The target is an HTH arsR-type domain-containing protein from Actinomycetes.

Target sequence: MQFQSPEEYKVEVFRALGDPIRLDIMSRMIHSEEVACTDLERILPVSKSTISYHIKVLSGAGLVHVRKEGRNYFYRARRDIIDEHLPGLQDLIDAPR

Starting antibody Fv, numbered sequentially along each chain: VH: EVQLVQSGAEVKKPGESLKISCKGSGYTFTDYFIHWVRQAPGQRLEWMGSIDTDTGKPAYNQKFKDRFVFSLDTSVSTAYLQISSLKAEDTAVYYCARRQSISKSYWGQGTTVTVSS VL: DIQMTQSPSSVSASVGDRVTITCSASQGIRKYVNWYQQKPGKAPKLLIYHASFLQSGVPSRFSGSGSGTDFTLTISSLQPEDFATYYCQYPTYGSWTFGGGTKLEIK

All structures and binding outcomes described here are computational predictions, and none comes from an assay.

The first step is L:F53N, a probable impairment of binding to the target. (L: and H: mark the antibody's light and heavy chains, and residues without a prefix belong to the target.) In CDR-L2, the ring of L:F53 rests against I43, whereas asparagine hardly reaches it. A short polar amide offers little surface to an aliphatic side chain, so the loss of hydrophobic packing is the likely cost.

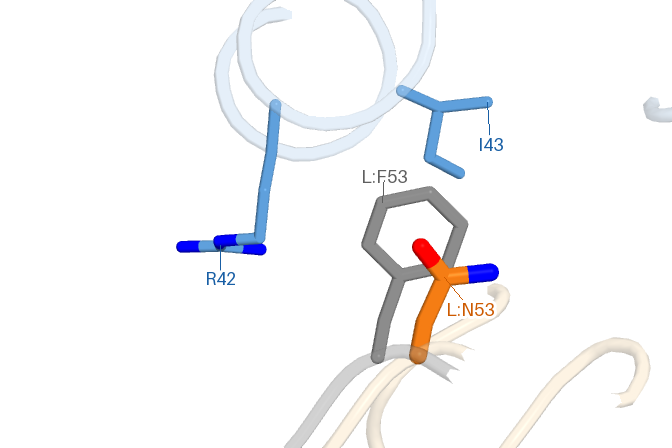
L:F53N beside R42 and I43, with the old side chain in gray, the new one in orange and target residues in blue. In every panel, a dashed line is a polar contact in that particular model; the description keeps to bonds found in a majority of the models.

There is reason to expect that H:D31R, in CDR-H1, makes binding stronger. The backbone hydrogen bond to R76 persists, and the longer side chain now lies against R67 and R76, although this brings like charges together. In CDR-H3, H:S101 gains backbone hydrogen bonding with E34, a bond to the backbone of A36 and packing on V35, while L:Y93 loses its backbone bond with I30. Charge does not explain the gain, which may reflect a better seating of the heavy-chain loops. This variant becomes the best design so far.

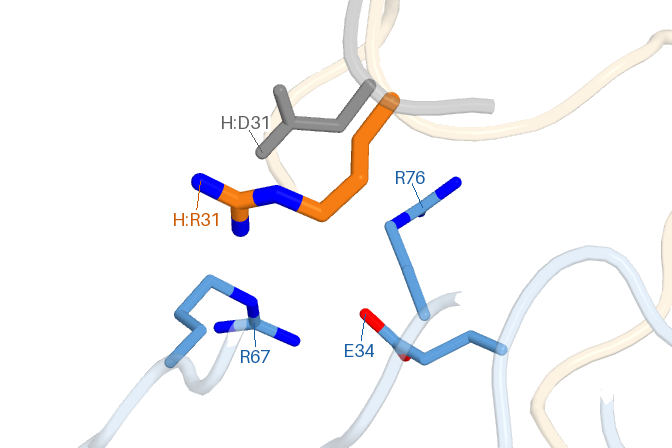
H:D31R with target residues E34, R67 and R76.

The form carrying H:R31D, H:F33Y and L:F53Y is predicted to grip the target less tightly. The restored aspartate touches R76 but lacks the arginine's backbone bond to it and its packing on R67, and H:S101 loses its bonds to E34 and A36. H:Y33 adds a hydrogen bond to R79, and L:Y53 packs much as phenylalanine does. Undoing the previous substitution is a plausible cause, though the three changes are not separated, and none is kept.

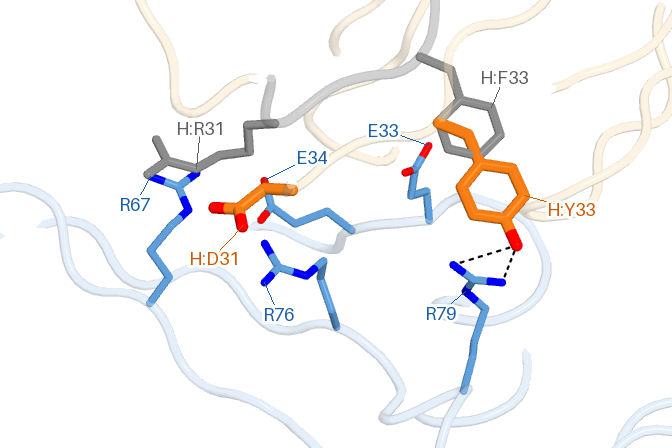
H:R31D and H:F33Y with E33, E34, R67, R76 and R79.

L:Y90H, in CDR-L3, is a probable wash. The tyrosine packs on H31 and forms a hydrogen bond with it, while the smaller histidine makes only glancing contact. That this costs nothing evident suggests that the position contributes little to holding H31, which other light-chain residues also touch. The tyrosine stays.

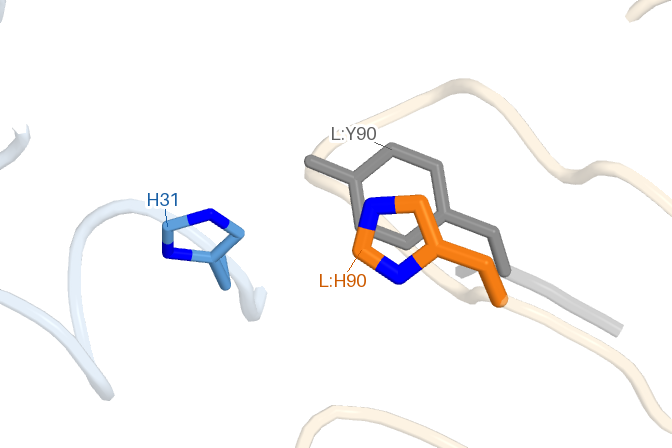
L:Y90H beside H31 of the target.

Together, H:S103Y, L:Y32W and L:Y93N are expected to make binding far weaker. The variant cannot be placed reliably on the target, so only the former contacts can be described. H:S103 bonds to D39 through its backbone and side chain, L:Y32 bonds to S27 and packs on S27, R28 and H31, and L:Y93 bonds to the backbone of H31 and lies against E33 and R79. Crowding by the larger rings or loss of the L:Y93 ring could be responsible. All three substitutions are discarded.

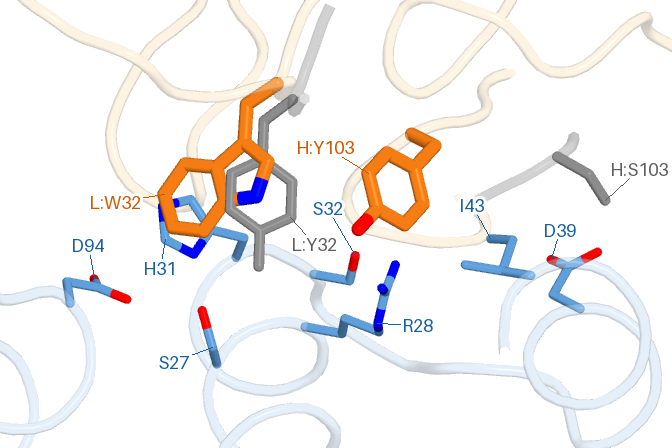
L:Y32W and H:S103Y, overlaid on the earlier design's pose, with S27, R28, H31, S32, D39, I43 and D94.

The L:H50E form is predicted to grip the target more tightly. In CDR-L2, the histidine forms a hydrogen bond with R28 and packs on R28 and I43. Glutamate retains the contact with I43 and makes a salt bridge with R28, and this pairing of opposite charges probably accounts for the gain. Elsewhere L:Q27 meets P96, and L:L54 loses a backbone bond to R42. The substitution joins H:D31R in the best design so far.

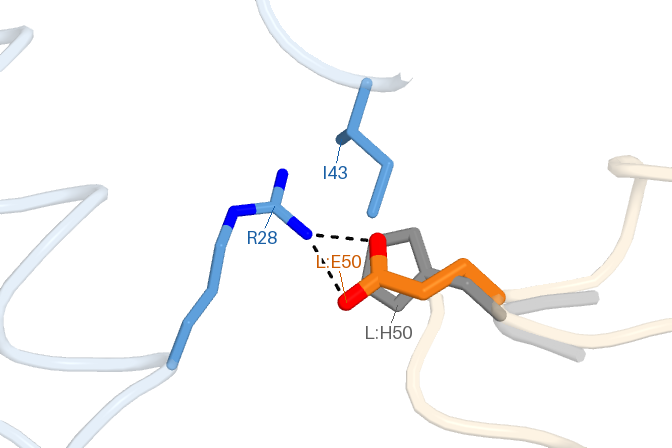
L:H50E with R28 and I43.

H:I102V, in CDR-H3, probably leaves binding as it is. Isoleucine packs on R28, D39 and I43 and bonds to D39 through its backbone, whereas valine, one carbon smaller, retains only the packing on D39. H:S101 also loses its backbone bond with E34. The contacts do not explain why these losses are tolerated, and isoleucine is retained.

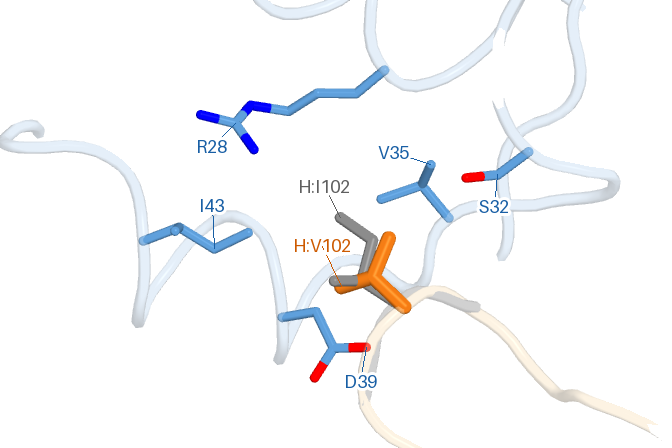
H:I102V with R28, S32, V35, D39 and I43.

There is reason to expect that H:Y32I, L:G28F and L:F53Y together make binding neither stronger nor weaker. Isoleucine gives up the tyrosine's hydrogen bonds to E34 and R67 and only brushes E33. In CDR-L1, L:F28 exchanges the glycine's backbone bond with R97 for packing on D94, A95 and P96, while L:Y53 preserves the existing packing. Salt bridges appear between H:D54 and R76 and between L:R30 and D24. Gains and losses may cancel, and the set is not carried forward.

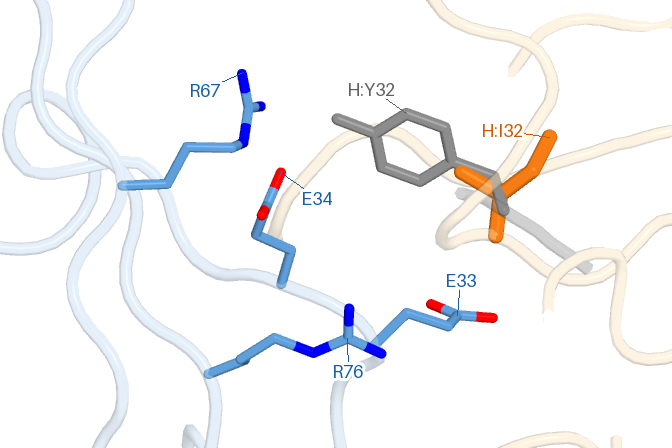
H:Y32I with E33, E34, R67 and R76.

The L:Y90W form is modelled as gripping the target just as tightly as the best design so far. Like tyrosine, tryptophan packs on H31 and forms a hydrogen bond with it, and the backbone of L:P91 gains a bond to the same residue. With both histidine and tryptophan tolerated, ring size seems to matter little here. The design is left unchanged.

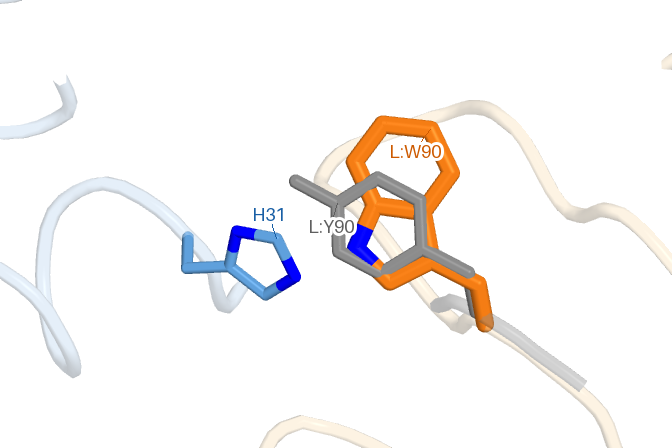
L:Y90W beside H31 of the target.

L:F53Y on its own is a probable wash. The ring still packs on R42 and I43, and the added hydroxyl reaches the backbone of I43. Such a bond may do little more than replace one with water, leaving the ring as the useful part. Phenylalanine stays, and the result makes this substitution a less likely cause of the decline in the third step.

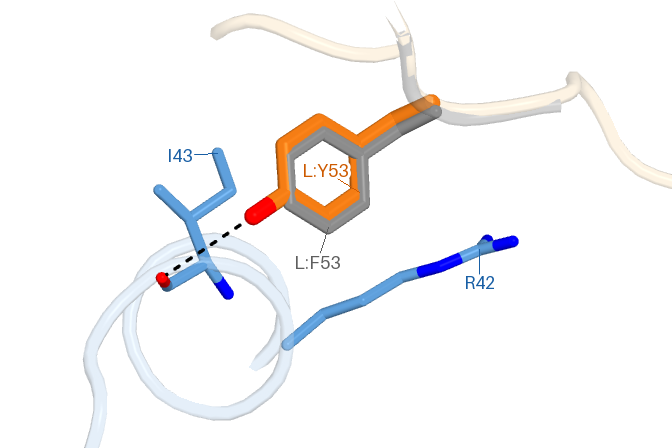
L:F53Y with R42 and I43.

L:R30F, L:Y90W and L:T92K together are expected to strengthen binding. In CDR-L1, the arginine bonds to S27 and the backbone of I93, but sits close to the like charge of R97. Phenylalanine gives up those bonds and packs on R97 without the repulsion. L:W90 and L:K92 pack on H31, as their predecessors do, though the hydrogen bond from position 90 is gone, and L:Y93 gains contact with S32. Since L:Y90W alone makes no evident difference, relief of repulsion is an attractive explanation, but the lysine or the combination could equally matter. All three enter the best design so far.

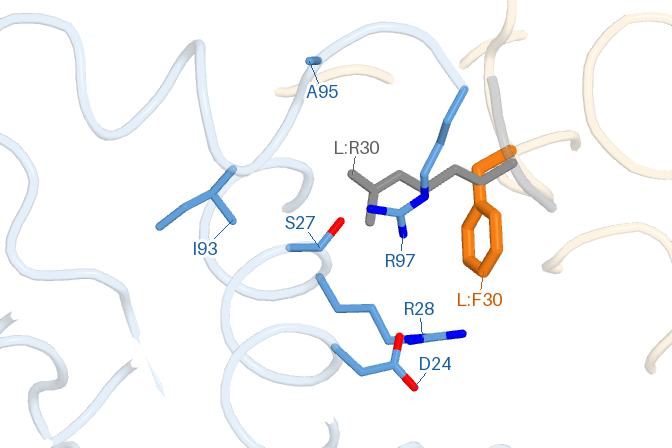
L:R30F with D24, S27, R28, I93, A95 and R97.

The L:P91Y form is predicted to hold the target about as tightly. Proline in this CDR-L3 position scarcely meets H31, whereas tyrosine packs on it and bonds to it through the backbone. However, the backbone bonds of H:S101 with E34 and of L:G28 with R97 disappear, as does the packing of L:Y49 on I43. The local gain may be offset by these losses, and proline remains.

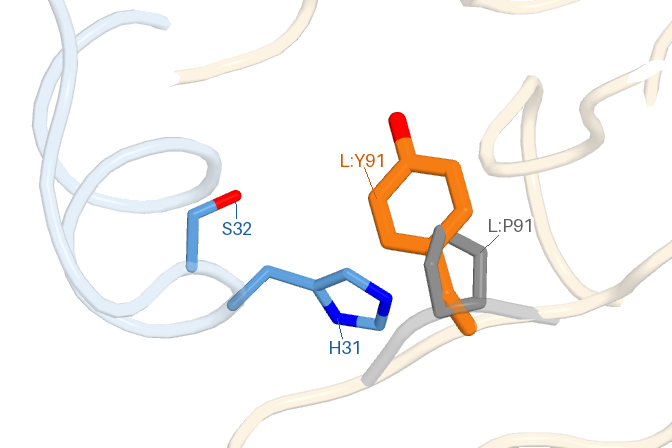
L:P91Y with H31 and S32.

L:F53W is likewise a probable wash. The indole covers R42 and I43 as the phenyl ring does, while H:I102 loses contact with V35 and L:Y49 with I43. Taken with the asparagine and tyrosine variants, this suggests that an aromatic ring is useful here but that enlarging it adds nothing. The substitution is not kept.

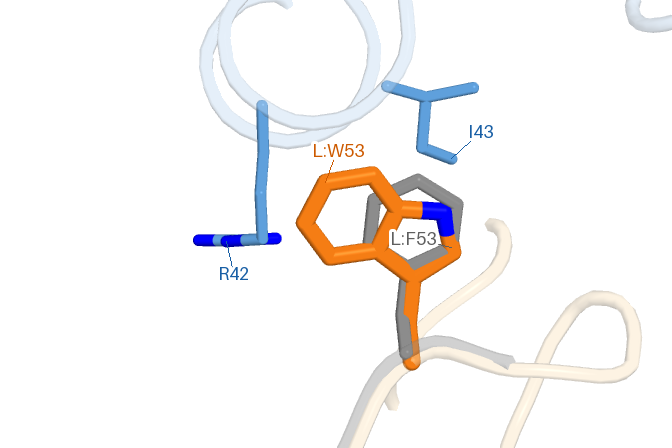
L:F53W with R42 and I43.

There is reason to expect that H:S101G, L:G28A and L:F30M together weaken binding. Glycine keeps a backbone bond to E34 but loses the serine's packing on V35 and A36 and its hydrogen bonds to A36 and D39, and H:S103 loses its backbone bond to D39. L:A28 touches P96 in place of the bond with R97, while L:M30 still packs on R97. A new salt bridge from H:R31 to E69 does not appear to compensate. Loosening of CDR-H3 is a plausible cause, though it is not isolated, and the set is dropped.

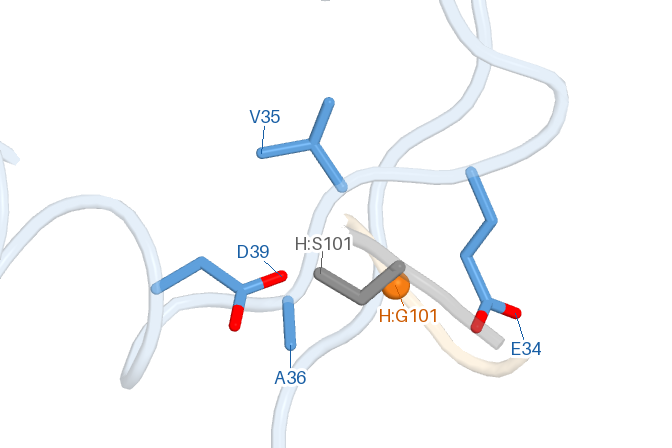
H:S101G with E34, V35, A36 and D39.

The form with H:S103D, L:I29F and L:Y32F is predicted to grip the target far less tightly. Aspartate replaces the serine's hydrogen bonds to D39 with a close approach of negative charges, although it forms a salt bridge with R42, and H:S101 lifts away from V35 and A36. L:F32 keeps its ring contacts but has no hydroxyl to bond with S27. L:F29 gains packing on D94 and P96, where isoleucine only grazes R97. Repulsion at D39 is a likely contributor, but the other changes may share the cost. None is retained.

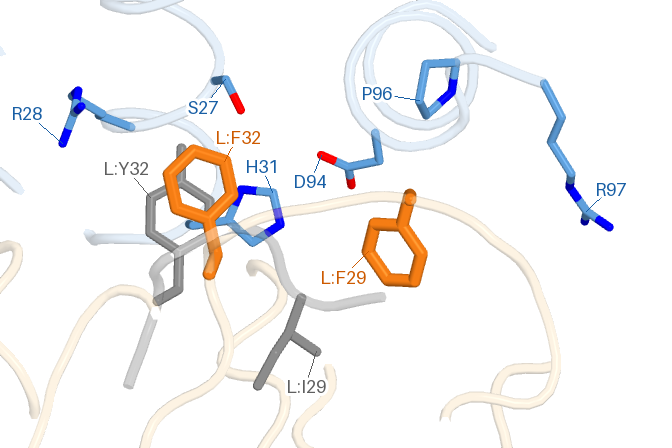
L:Y32F and L:I29F with S27, R28, H31, D94, P96 and R97.

H:R31K probably makes no difference to binding. Lysine keeps the backbone bond to R76 and remains near the positive charge of R67, but no longer packs on it, and L:Y32 gains a hydrogen bond to R97. The earlier advantage over aspartate therefore seems to require neither the guanidinium group nor its packing on R67. Arginine stays.

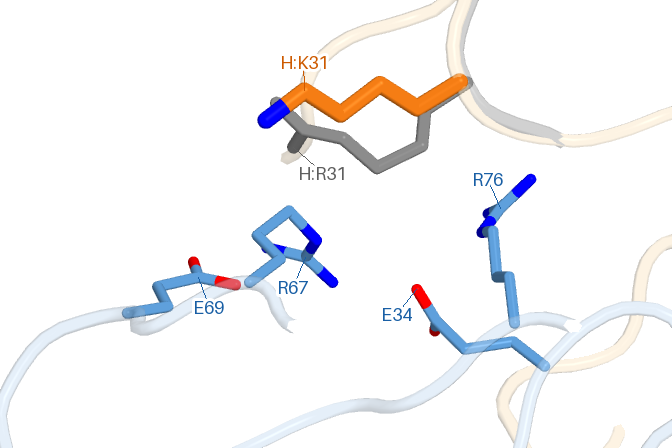
H:R31K with E34, R67, E69 and R76.

L:Y32V is expected to make binding weaker. In CDR-L1, the tyrosine bonds to S27 and packs on R28 and H31, while valine reaches only H31. The effect spreads, as L:E50 loses packing on R28, L:Y49 loses it on I43, and L:G28 loses its bond with R97. The tyrosine probably both grips the target helix and supports neighbouring contacts, and it is retained.

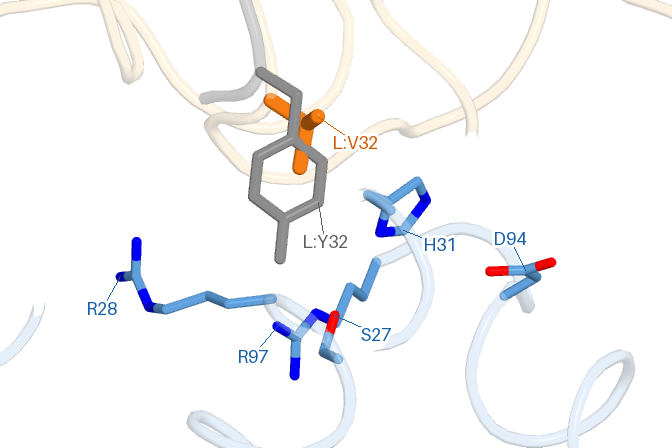
L:Y32V with S27, R28, H31, D94 and R97.

The best design overall carries H:D31R, L:R30F, L:H50E, L:Y90W and L:T92K. It is predicted to bind far better than the starting antibody, with a confidently modelled interface.

Final sequence: VH: EVQLVQSGAEVKKPGESLKISCKGSGYTFTRYFIHWVRQAPGQRLEWMGSIDTDTGKPAYNQKFKDRFVFSLDTSVSTAYLQISSLKAEDTAVYYCARRQSISKSYWGQGTTVTVSS VL: DIQMTQSPSSVSASVGDRVTITCSASQGIFKYVNWYQQKPGKAPKLLIYEASFLQSGVPSRFSGSGSGTDFTLTISSLQPEDFATYYCQWPKYGSWTFGGGTKLEIK

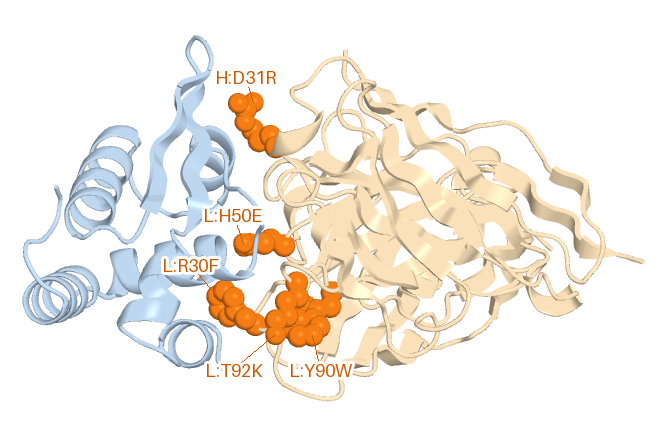
The whole final complex, with the target in pale blue, the binder in pale orange and side chains that differ from the start as orange spheres.

The predictions favor a light chain that covers the target's helical surface with aromatic rings and a well-placed negative charge. They support glutamate at L:50 to pair with R28, tyrosine at L:32 to span S27, R28 and H31, and phenylalanine, tyrosine or tryptophan at L:53 over R42 and I43. A neutral ring at L:30 beside R97 and lysine at L:92 are favored only as part of a combination. L:Y93 lies along H31 to E33 and against R79, while L:90 accepts rings of different sizes.

In the heavy chain, the predictions favor arginine or lysine at H:31, despite the nearby R67 and R76, with H:Y32 and H:F33 contacting E34 and E33. CDR-H3 appears best served by small hydroxyl side chains at H:101 and H:103, bonding to D39 on either side of an isoleucine or valine at H:102. The clearest things to avoid are asparagine at L:53 and valine at L:32, each of which removes a ring from the interface. Glycine at H:101 and a bulky or acidic residue at H:103 are also suspect, although each is tested only alongside other substitutions, and both sets that alter H:103 also alter L:Y32.